Our target was large ribosomal subunit protein uL29 from a Thermoproteota archaeon.

Target sequence: MKVKELRKLSREERLKRLEELRLELIKYRGLFTAGKPPKNVKLLRNLRKEIARILTINREEELKNETKKK

Starting antibody Fv, numbered sequentially along each chain: VH: QVQLQQSGGGSVKPGGSLKLSCSASGFKIENYTMSWVRQTPEKRLEWVASMHLVEWENYPDTVKGRFTISRDTVKNIVYLQMSSLRSEDTAMYYCVRGLIGMDYWGQGTTVTVSS VL: DVLLTQTPLSLPVSLGEQASISCRSSQSLLDDYGNTYLEWYLQKPGQSPKLLIYKVSNLESGVPDRFSGSGSGTDFTLKISRVEAEDLGIYYCFQRRDGRFTFGGGTKLEIK

This is the structural model for those sequences.
């Protein structure tokens, strides 16, 4: 998902998504270890990018709440 | 709205083939793990195929080599190609979207395998 | 493969009673990363199954808080604090450890 789509999700939905993406990374590494490389290695990069996007959006929400506290 | 619209079921004799279709709307299928789950006449649920985000296909031993999951990300359709069908493959087949949990299920498509 | 055994197979209740459904696995469902992916589904008559609970105890969005899940390792429980008519149907537990997905045999919740 791109940033625009991820911002439409709730925080709970983004956290569920983040966990699934991390599980996909684990499976991806297991395929390499088993000698079964994935069909499209570009997909690994895409997983990492989406994880980073989710973490960025969630951090932005945390900072917004901290600013209001002050 | 997330919707999964299924088609392609029917009756076939043992050894026959069928291809099930699942048209998705409200989300892009390449962003989720898409799965097929069947329900037997005895109401048991069995997972039969998954297509993951990294295009990894996974199957239980009971169908491995006979069933193939595939997708068309342009048409936003998931398929289940079933071959060498047996009477124990008779079931209602559901197309399912996966996250942590299978959060959206299609309406189901009946497959009957009988002489 | 991991076998999930549900008890009871049939659970007659009166409306407003508490219900408790057990799911036992043949192997620990605790994965190498400290997570347990045990889920509960309800299939109402004439409908597709619906997710109620994921990761043992987390309620899916829109699921009433009278539902709760608990357990660890091999023993898991779904509880309904006050059964309503809309809760009737077949309940399934489900596990997805290590890509080997299995369902329990089901528990039919029905009126006494």
């Amino acid at each position: 998902m791109k940033v625009k789509e991820l911002r439409k999700l709730s925080r709970e939905e983004r956290l569920k998504r983040l966990e699934e993406l991390r599980l996909e990374l684990i499976k991806y590494r297991g395929l390499f270890t088993a000698g079964k490389p994935p069909k499209n290695v570009k997909l690994l990069r895409n997983l990492r990018k989406e994880i980073a996007r989710i973490l960025t959006i969630n951090r932005e929400e945390e900072l917004k709440n901290e600013t209001k506290k002050k | 709205q997330v919707q999964l619209q299924q088609s392609g079921g029917g009756s076939v004799k043992p050894g026959g083939s069928l291809k099930l279709s699942c048209s998705a709307s409200g989300f892009k299928i390449e962003n989720y793990t898409m799965s097929w789950v069947r329900q037997t006449p005895e109401k048991r649920l069995e997972w039969v195929a998954s297509m993951h985000l990294v295009e990894w296909e996974n199957y239980p031993d009971t169908v491995k080599g006979r069933f193939t999951i595939s997708r068309d990300t342009v048409k936003n359709i998931v398929y289940l190609q079933m071959s060498s069908l047996r009477s124990e493959d008779t079931a209602m087949y559901y197309c399912v979207r996966g996250l942590i949990g299978m959060d959206y299920w299609g309406q189901g498509t009946t497959v009957t395998v009988s002489s | 493969d991991v076998l999930l055994t549900q008890t009871p197979l049939s659970l007659p209740v009166s409306l407003g009673e508490q219900a408790s459904i057990s799911c036992r696995s043949s192997q620990s469902l605790l994965d190498d990363y400290g997570n347990t992916y045990l889920e509960w589904y309800l299939q109402k008559p004439g409908q597709s199954p619906k997710l109620l609970i994921y990761k043992v105890s987390n309620l899916e969005s829109g699921v009433p808080d009278r539902f709760s899940g608990s357990g660890s390792g091999t023993d898991f429980t779904l509880k309904i604090s006050r059964v309503e008519a809309e809760d009737l149907g077949i309940y399934y537990c489900f596990q997805r450890r290590d890509g080997r997905f299995t369902f329990g045999g089901g528990t039919k919740l029905e009126i006494k």

Every structure and binding effect here was computed, not measured.

We began with heavy-chain H52I, and there was reason to expect binding about as strong as before. In CDR-H2, histidine had both touched and hydrogen-bonded to target Glu24; isoleucine kept only the packing. A new salt bridge from heavy-chain Lys28 to target Glu5 perhaps compensated. The starting design stayed the baseline.

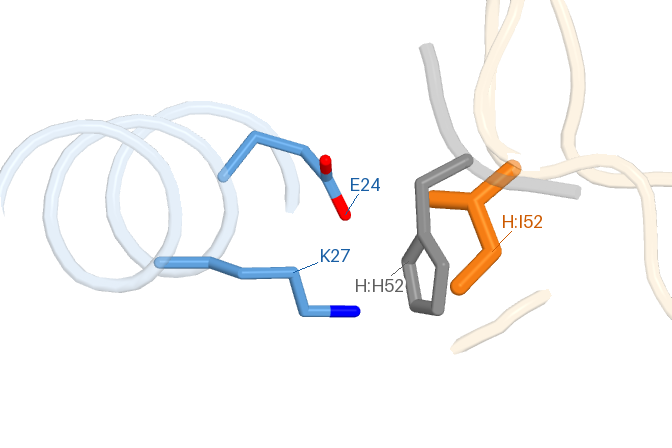
Heavy-chain H52I beside target Glu24 and Lys27, with the old side chain gray, the new one orange and target residues blue. In every panel, a dashed line is a polar contact in that particular model; a bond that most other predictions lack is treated as absent in the text.

With heavy-chain L99E+I100W and light-chain K55A, the antibody was predicted to bind less readily. Heavy-chain Leu99 had rested on target Glu20, heavy-chain Ile100 had covered target Lys16, Glu19, Glu20 and Leu23, and light-chain Lys55 had paired with target Glu19. The variant could not be placed reliably, and no single change could take the blame.

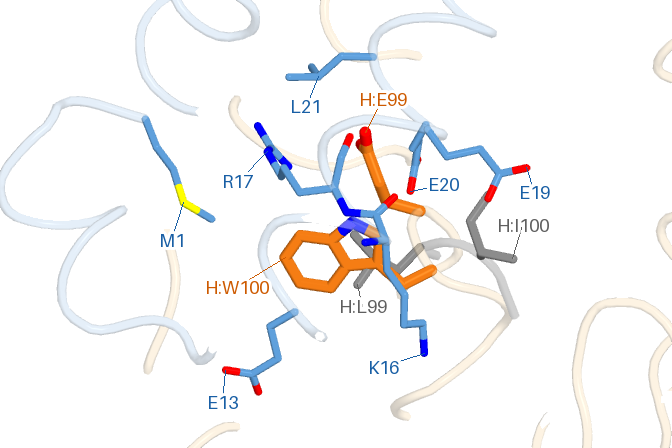
Heavy-chain L99E+I100W laid onto the baseline pose, near target Lys16, Glu19 and Glu20.

Next to the baseline, the heavy-chain W56V variant was predicted to bind better. The CDR-H2 tryptophan had leaned on target Lys27 and Leu31, whereas valine touched only Leu31. A compact hydrophobic group may have fitted this helix more comfortably, though the contacts alone did not explain the gain. This became the baseline.

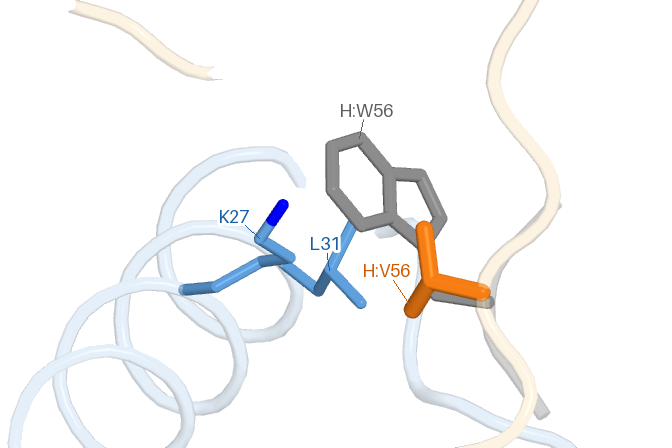
Heavy-chain W56V with target Lys27 and Leu31.

Light-chain Y54R was expected to make binding neither stronger nor weaker. This framework tyrosine had hydrogen-bonded to target Glu12 and lain against target Lys16. Arginine put a positive charge beside that lysine, which lost its salt bridge to light-chain Glu60. New contacts, including a hydrogen bond from heavy-chain Thr33 to target Glu20, may have offset this. The change was not kept.

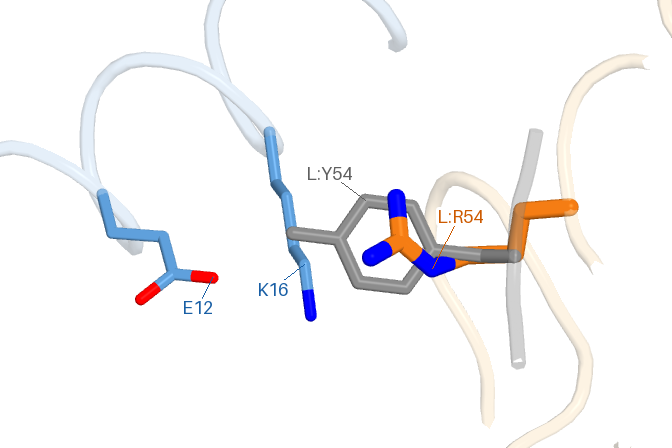
Light-chain Y54R with target Glu12 and Lys16.

Carrying heavy-chain I100R, the modelled antibody bound far less readily. The CDR-H3 isoleucine had sat against target Lys16, Glu19 and Glu20; with arginine, no dependable complex emerged. Despite the two acids, this spot seemed to prefer a compact group against the carbon stems of those side chains.

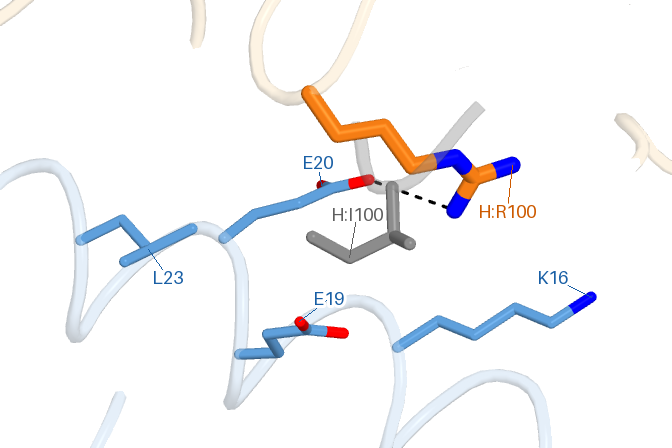
Heavy-chain I100R with target Lys16, Glu19, Glu20 and Leu23.

Beside the baseline, heavy-chain N31F+I100V with light-chain Y33L was predicted to bind about equally well. Heavy-chain Phe31, in CDR-H1, preserved the backbone hydrogen bond to target Arg17 and the contact with Met1, and also reached target Glu5. Heavy-chain Val100 held target Lys16 and Glu19 but lost Glu20, while light-chain Leu33 still met target Ile26. The baseline stood.

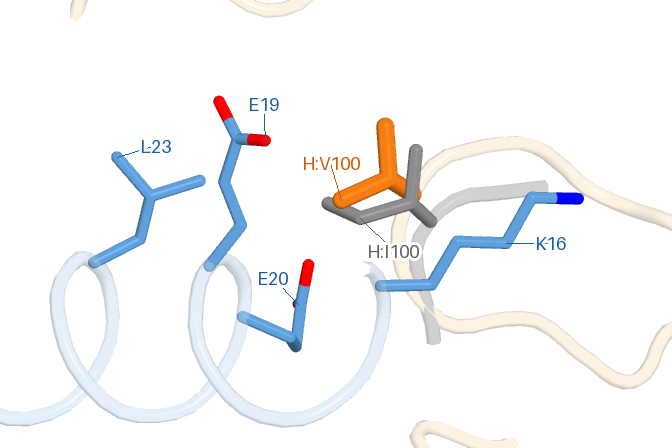
Heavy-chain I100V with target Lys16, Glu19, Glu20 and Leu23.

There was reason to expect that light-chain Y37W weakened binding. The CDR-L1 tyrosine had hydrogen-bonded to target Glu19 and nestled against both Glu19 and Leu23. Tryptophan retained only the Glu19 packing, and heavy-chain Leu99 came away from target Glu20. The larger ring apparently could not do both of tyrosine's jobs.

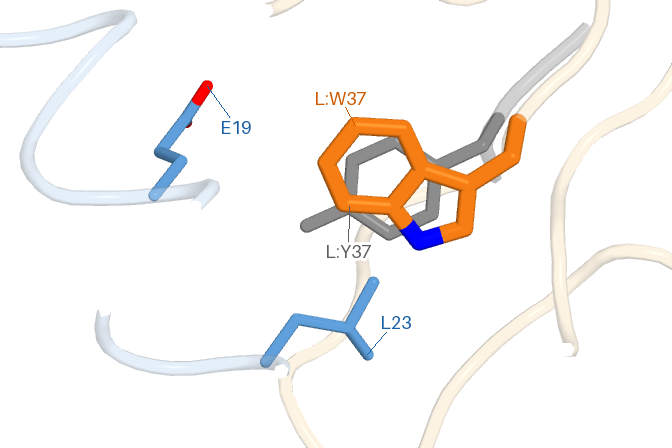
Light-chain Y37W with target Glu19 and Leu23.

With heavy-chain I100Y, the antibody was predicted to bind much less readily. Isoleucine's fit against target Lys16, Glu19 and Glu20 gave way to an uncertain arrangement. A rigid aromatic ring may have been hard to accommodate against the helix.

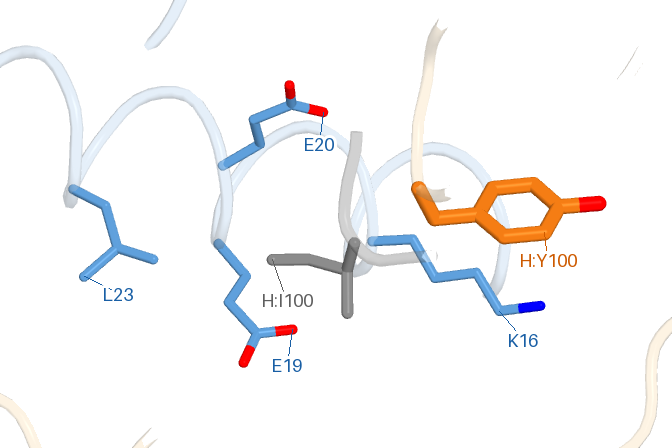
Heavy-chain I100Y with target Lys16, Glu19, Glu20 and Leu23.

Compared with the baseline, heavy-chain I100W alone gave worse predicted binding. Tryptophan still touched target Lys16 and Glu19, even hydrogen-bonding to the latter, but it lost Glu20, and light-chain Lys55 no longer lay against Glu19. The new bond seemingly did not repay the cost of the bulk.

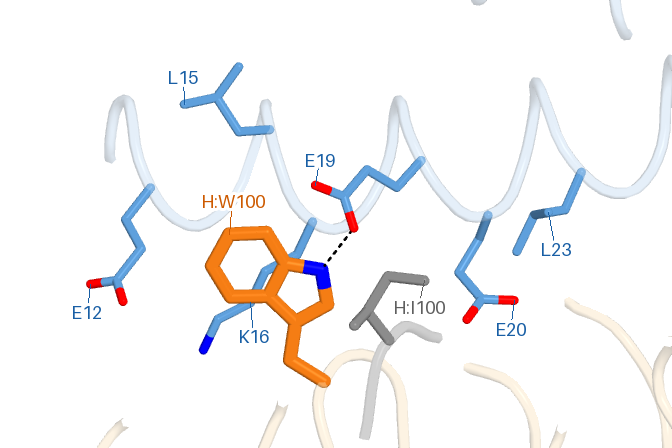
Heavy-chain I100W with target Lys16, Glu19, Glu20 and Leu23.

Heavy-chain E55T was expected to weaken binding greatly. The CDR-H2 glutamate had rested on target Leu43, and the threonine variant had no trustworthy placement. That contact hardly explained so large a loss; glutamate's reach, charge or effect on loop shape may have mattered.

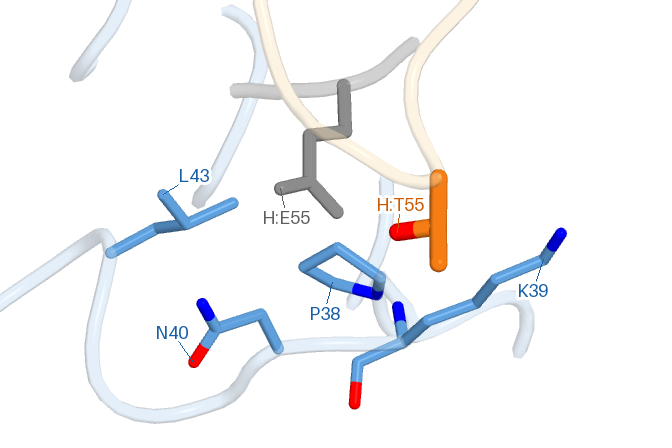
Heavy-chain E55T laid onto the baseline pose, near target Pro38, Lys39, Asn40 and Leu43.

Given heavy-chain L53S and light-chain Y54R+R96M, the modelled antibody bound less readily. Heavy-chain Leu53 had held target Glu24 through packing and a backbone hydrogen bond, light-chain Tyr54 had met target Glu12 and Lys16, and light-chain Arg96, in CDR-L3, had formed a salt bridge with target Glu20. The new geometry was unclear. Since Y54R alone had been tolerated, suspicion fell on the other changes or the combination.

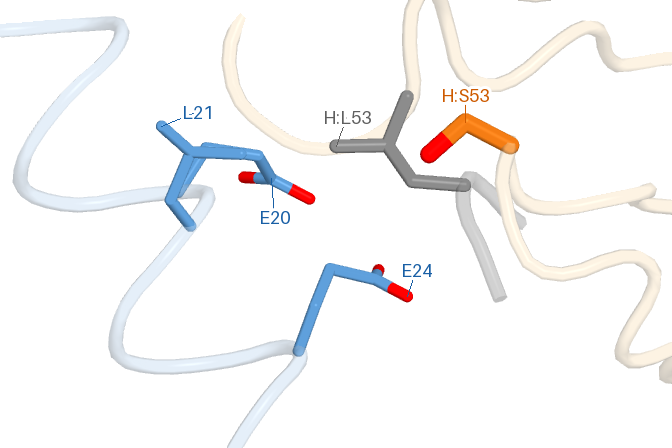
Heavy-chain L53S laid onto the baseline pose, near target Glu20, Leu21 and Glu24.

Next to the baseline, the light-chain Y37R variant probably bound worse in the predictions. Arginine hydrogen-bonded to the backbone of target Glu19 but gave up tyrosine's packing against Glu19 and Leu23. Contacts shifted elsewhere too, with target Lys16 losing light-chain Tyr54 and Glu60. A complementary charge appeared not to replace the ring.

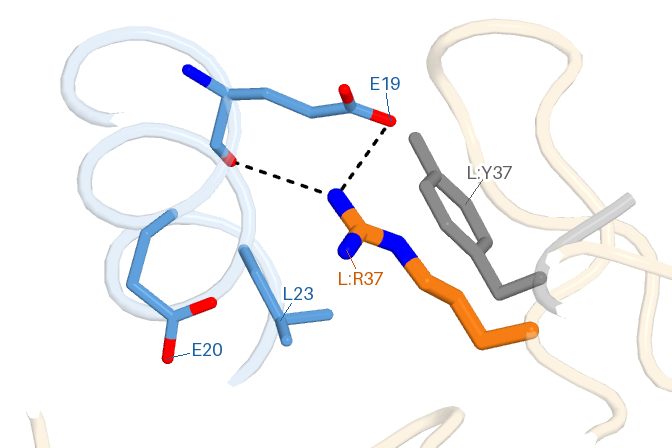
Light-chain Y37R with target Glu19, Glu20 and Leu23.

For heavy-chain L53K+E55Y with light-chain K55I, there was reason to expect far weaker binding. The original residues had engaged target Glu24, Leu43 and Glu19, respectively, and the variant yielded no convincing complex. Isoleucine could not keep the salt bridge to Glu19, but any of the changes might have contributed.

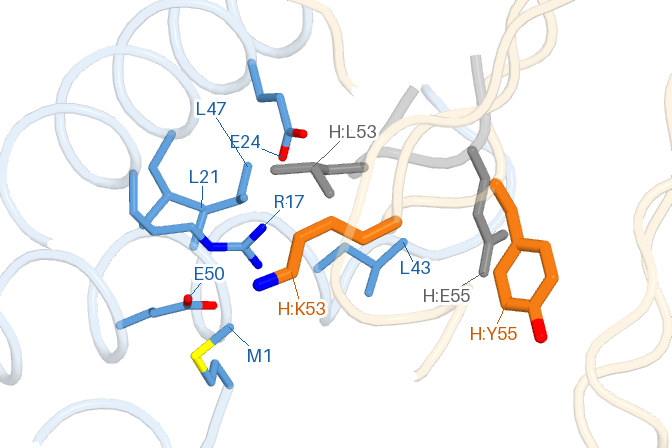
Heavy-chain L53K+E55Y with target Leu21, Glu24, Leu43 and Leu47.

With light-chain Y37D, the antibody was predicted to bind far less readily. Tyrosine had spanned target Glu19 and Leu23, whereas the aspartate variant could not be positioned with confidence. Removing the ring and bringing a negative charge toward Glu19 plausibly both hurt.

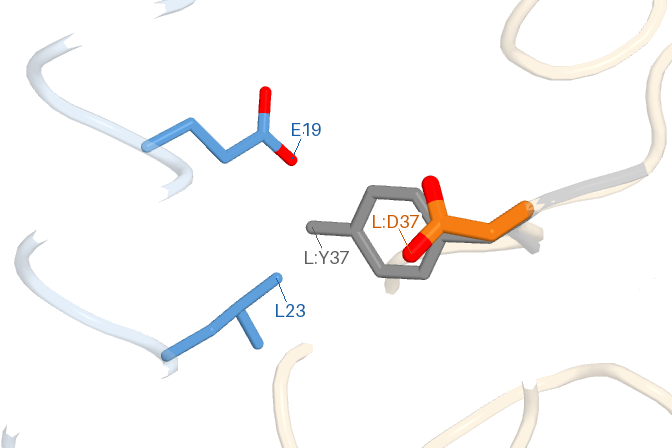
Light-chain Y37D laid onto the baseline pose, near target Glu19 and Leu23.

Against the baseline, which still carried only heavy-chain W56V, the heavy-chain V54I variant was predicted to bind far better. The CDR-H2 valine had touched target Tyr28 and Leu47. Isoleucine kept both, reached target Lys27 and gained a backbone hydrogen bond to Glu24. One extra carbon may have filled a gap and settled the loop. This became the baseline.

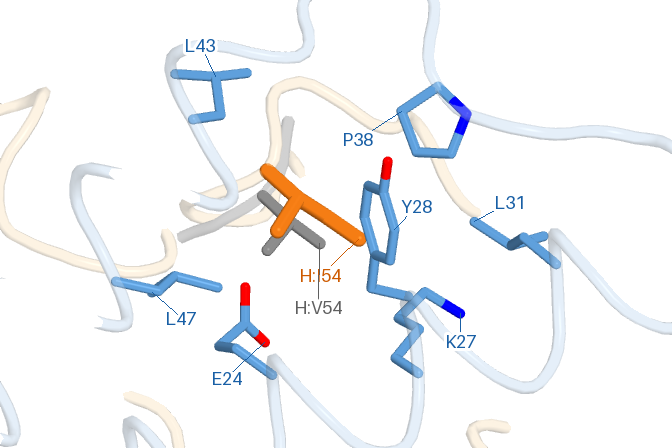
Heavy-chain V54I with target Glu24, Lys27, Tyr28 and Leu47.

Heavy-chain T33L+L53I+N58D was expected to strengthen binding. Heavy-chain position 33 still only grazed target Glu24, and Ile53 held that glutamate just as leucine had. In CDR-H2, heavy-chain Asp58 formed a salt bridge with target Lys27, which asparagine had scarcely reached. That pairing was a plausible contributor, though the changes were not separated. All three were carried forward.

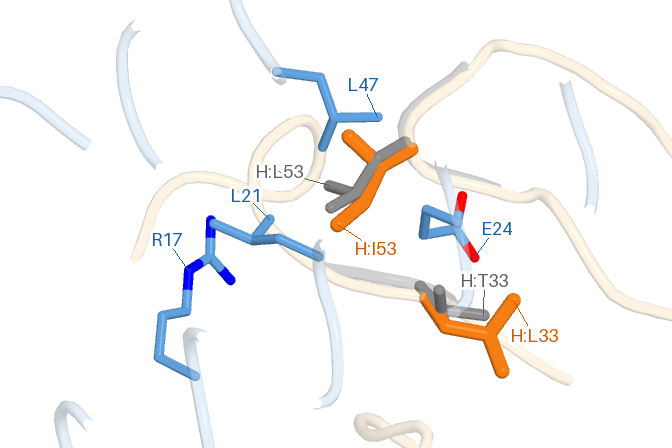
Heavy-chain T33L+L53I with target Arg17, Leu21, Glu24 and Leu47.

After heavy-chain D58Y, the modelled antibody bound much as before. Tyrosine traded the salt bridge for packing against target Lys27. Elsewhere, heavy-chain Ile100 lost its backbone hydrogen bonds, while light-chain Tyr54 gained a hydrogen bond to target Glu12. The charge pair therefore seemed replaceable, but the baseline kept aspartate.

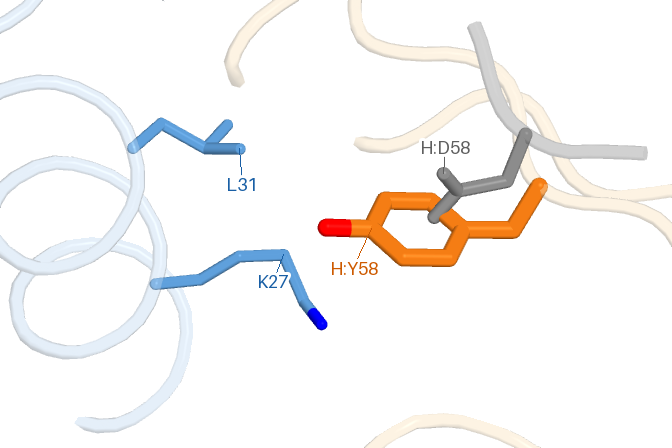
Heavy-chain D58Y with target Lys27 and Leu31.

Next to the baseline, the light-chain Y33K variant was predicted to bind about equally well. The CDR-L1 tyrosine had leaned on target Ile26, while lysine found no lasting partner, suggesting that this contact contributed little. The change was not kept.

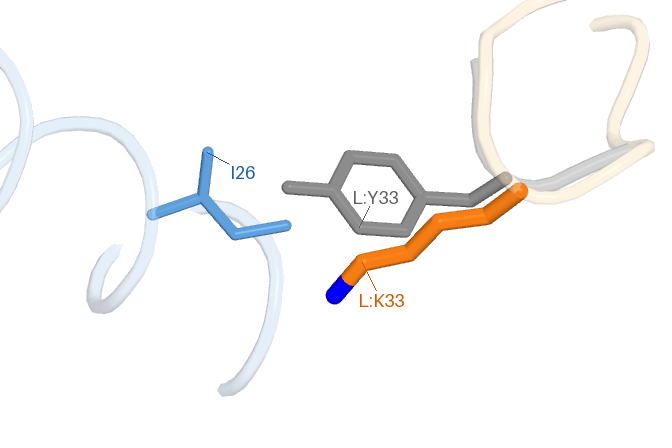
Light-chain Y33K with target Ile26.

The best design overall carried heavy-chain T33L+L53I+V54I+W56V+N58D and an unchanged light chain. It was predicted to bind far better than the start, with a confidently modelled interface.

Final sequence: VH: QVQLQQSGGGSVKPGGSLKLSCSASGFKIENYLMSWVRQTPEKRLEWVASMHIIEVEDYPDTVKGRFTISRDTVKNIVYLQMSSLRSEDTAMYYCVRGLIGMDYWGQGTTVTVSS VL: DVLLTQTPLSLPVSLGEQASISCRSSQSLLDDYGNTYLEWYLQKPGQSPKLLIYKVSNLESGVPDRFSGSGSGTDFTLKISRVEAEDLGIYYCFQRRDGRFTFGGGTKLEIK

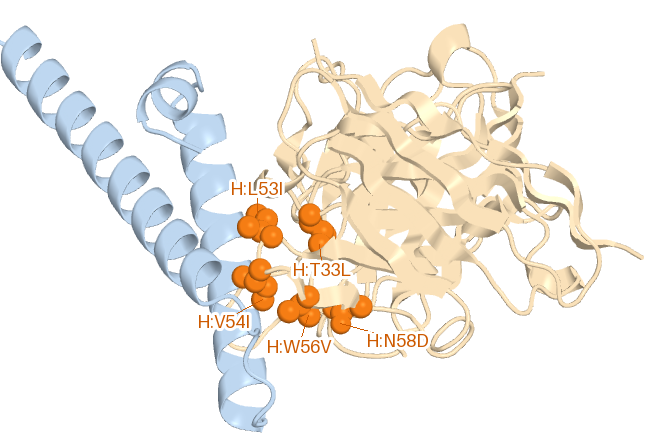
The whole final complex, with the target pale blue, the antibody pale orange and side chains that differ from the start as orange spheres.

So what did this target want? Along target Glu24, Lys27, Tyr28 and Leu31, the predictions favored branched hydrophobic side chains of well-matched size: isoleucine over valine at heavy-chain 54, and valine over tryptophan at heavy-chain 56. Heavy-chain Leu33, Ile53 and Asp58 were favored as a group, with tyrosine serving about as well at 58. Heavy-chain Glu55, against target Leu43, was best left alone.

Around target Lys16, Glu19, Glu20 and Leu23, they favored a compact aliphatic residue at heavy-chain 100, isoleucine or possibly valine, and tyrosine at light-chain 37, supplying both packing and a hydrogen bond. Heavy-chain Leu99 and the salt bridge from light-chain Lys55 seemed worth keeping, though they were changed only in combinations. Heavy-chain 52 and light-chain 33 and 54 were more forgiving. What the predictions argued against was arginine or an aromatic ring at heavy-chain 100, threonine at heavy-chain 55, and aspartate, tryptophan or probably arginine at light-chain 37.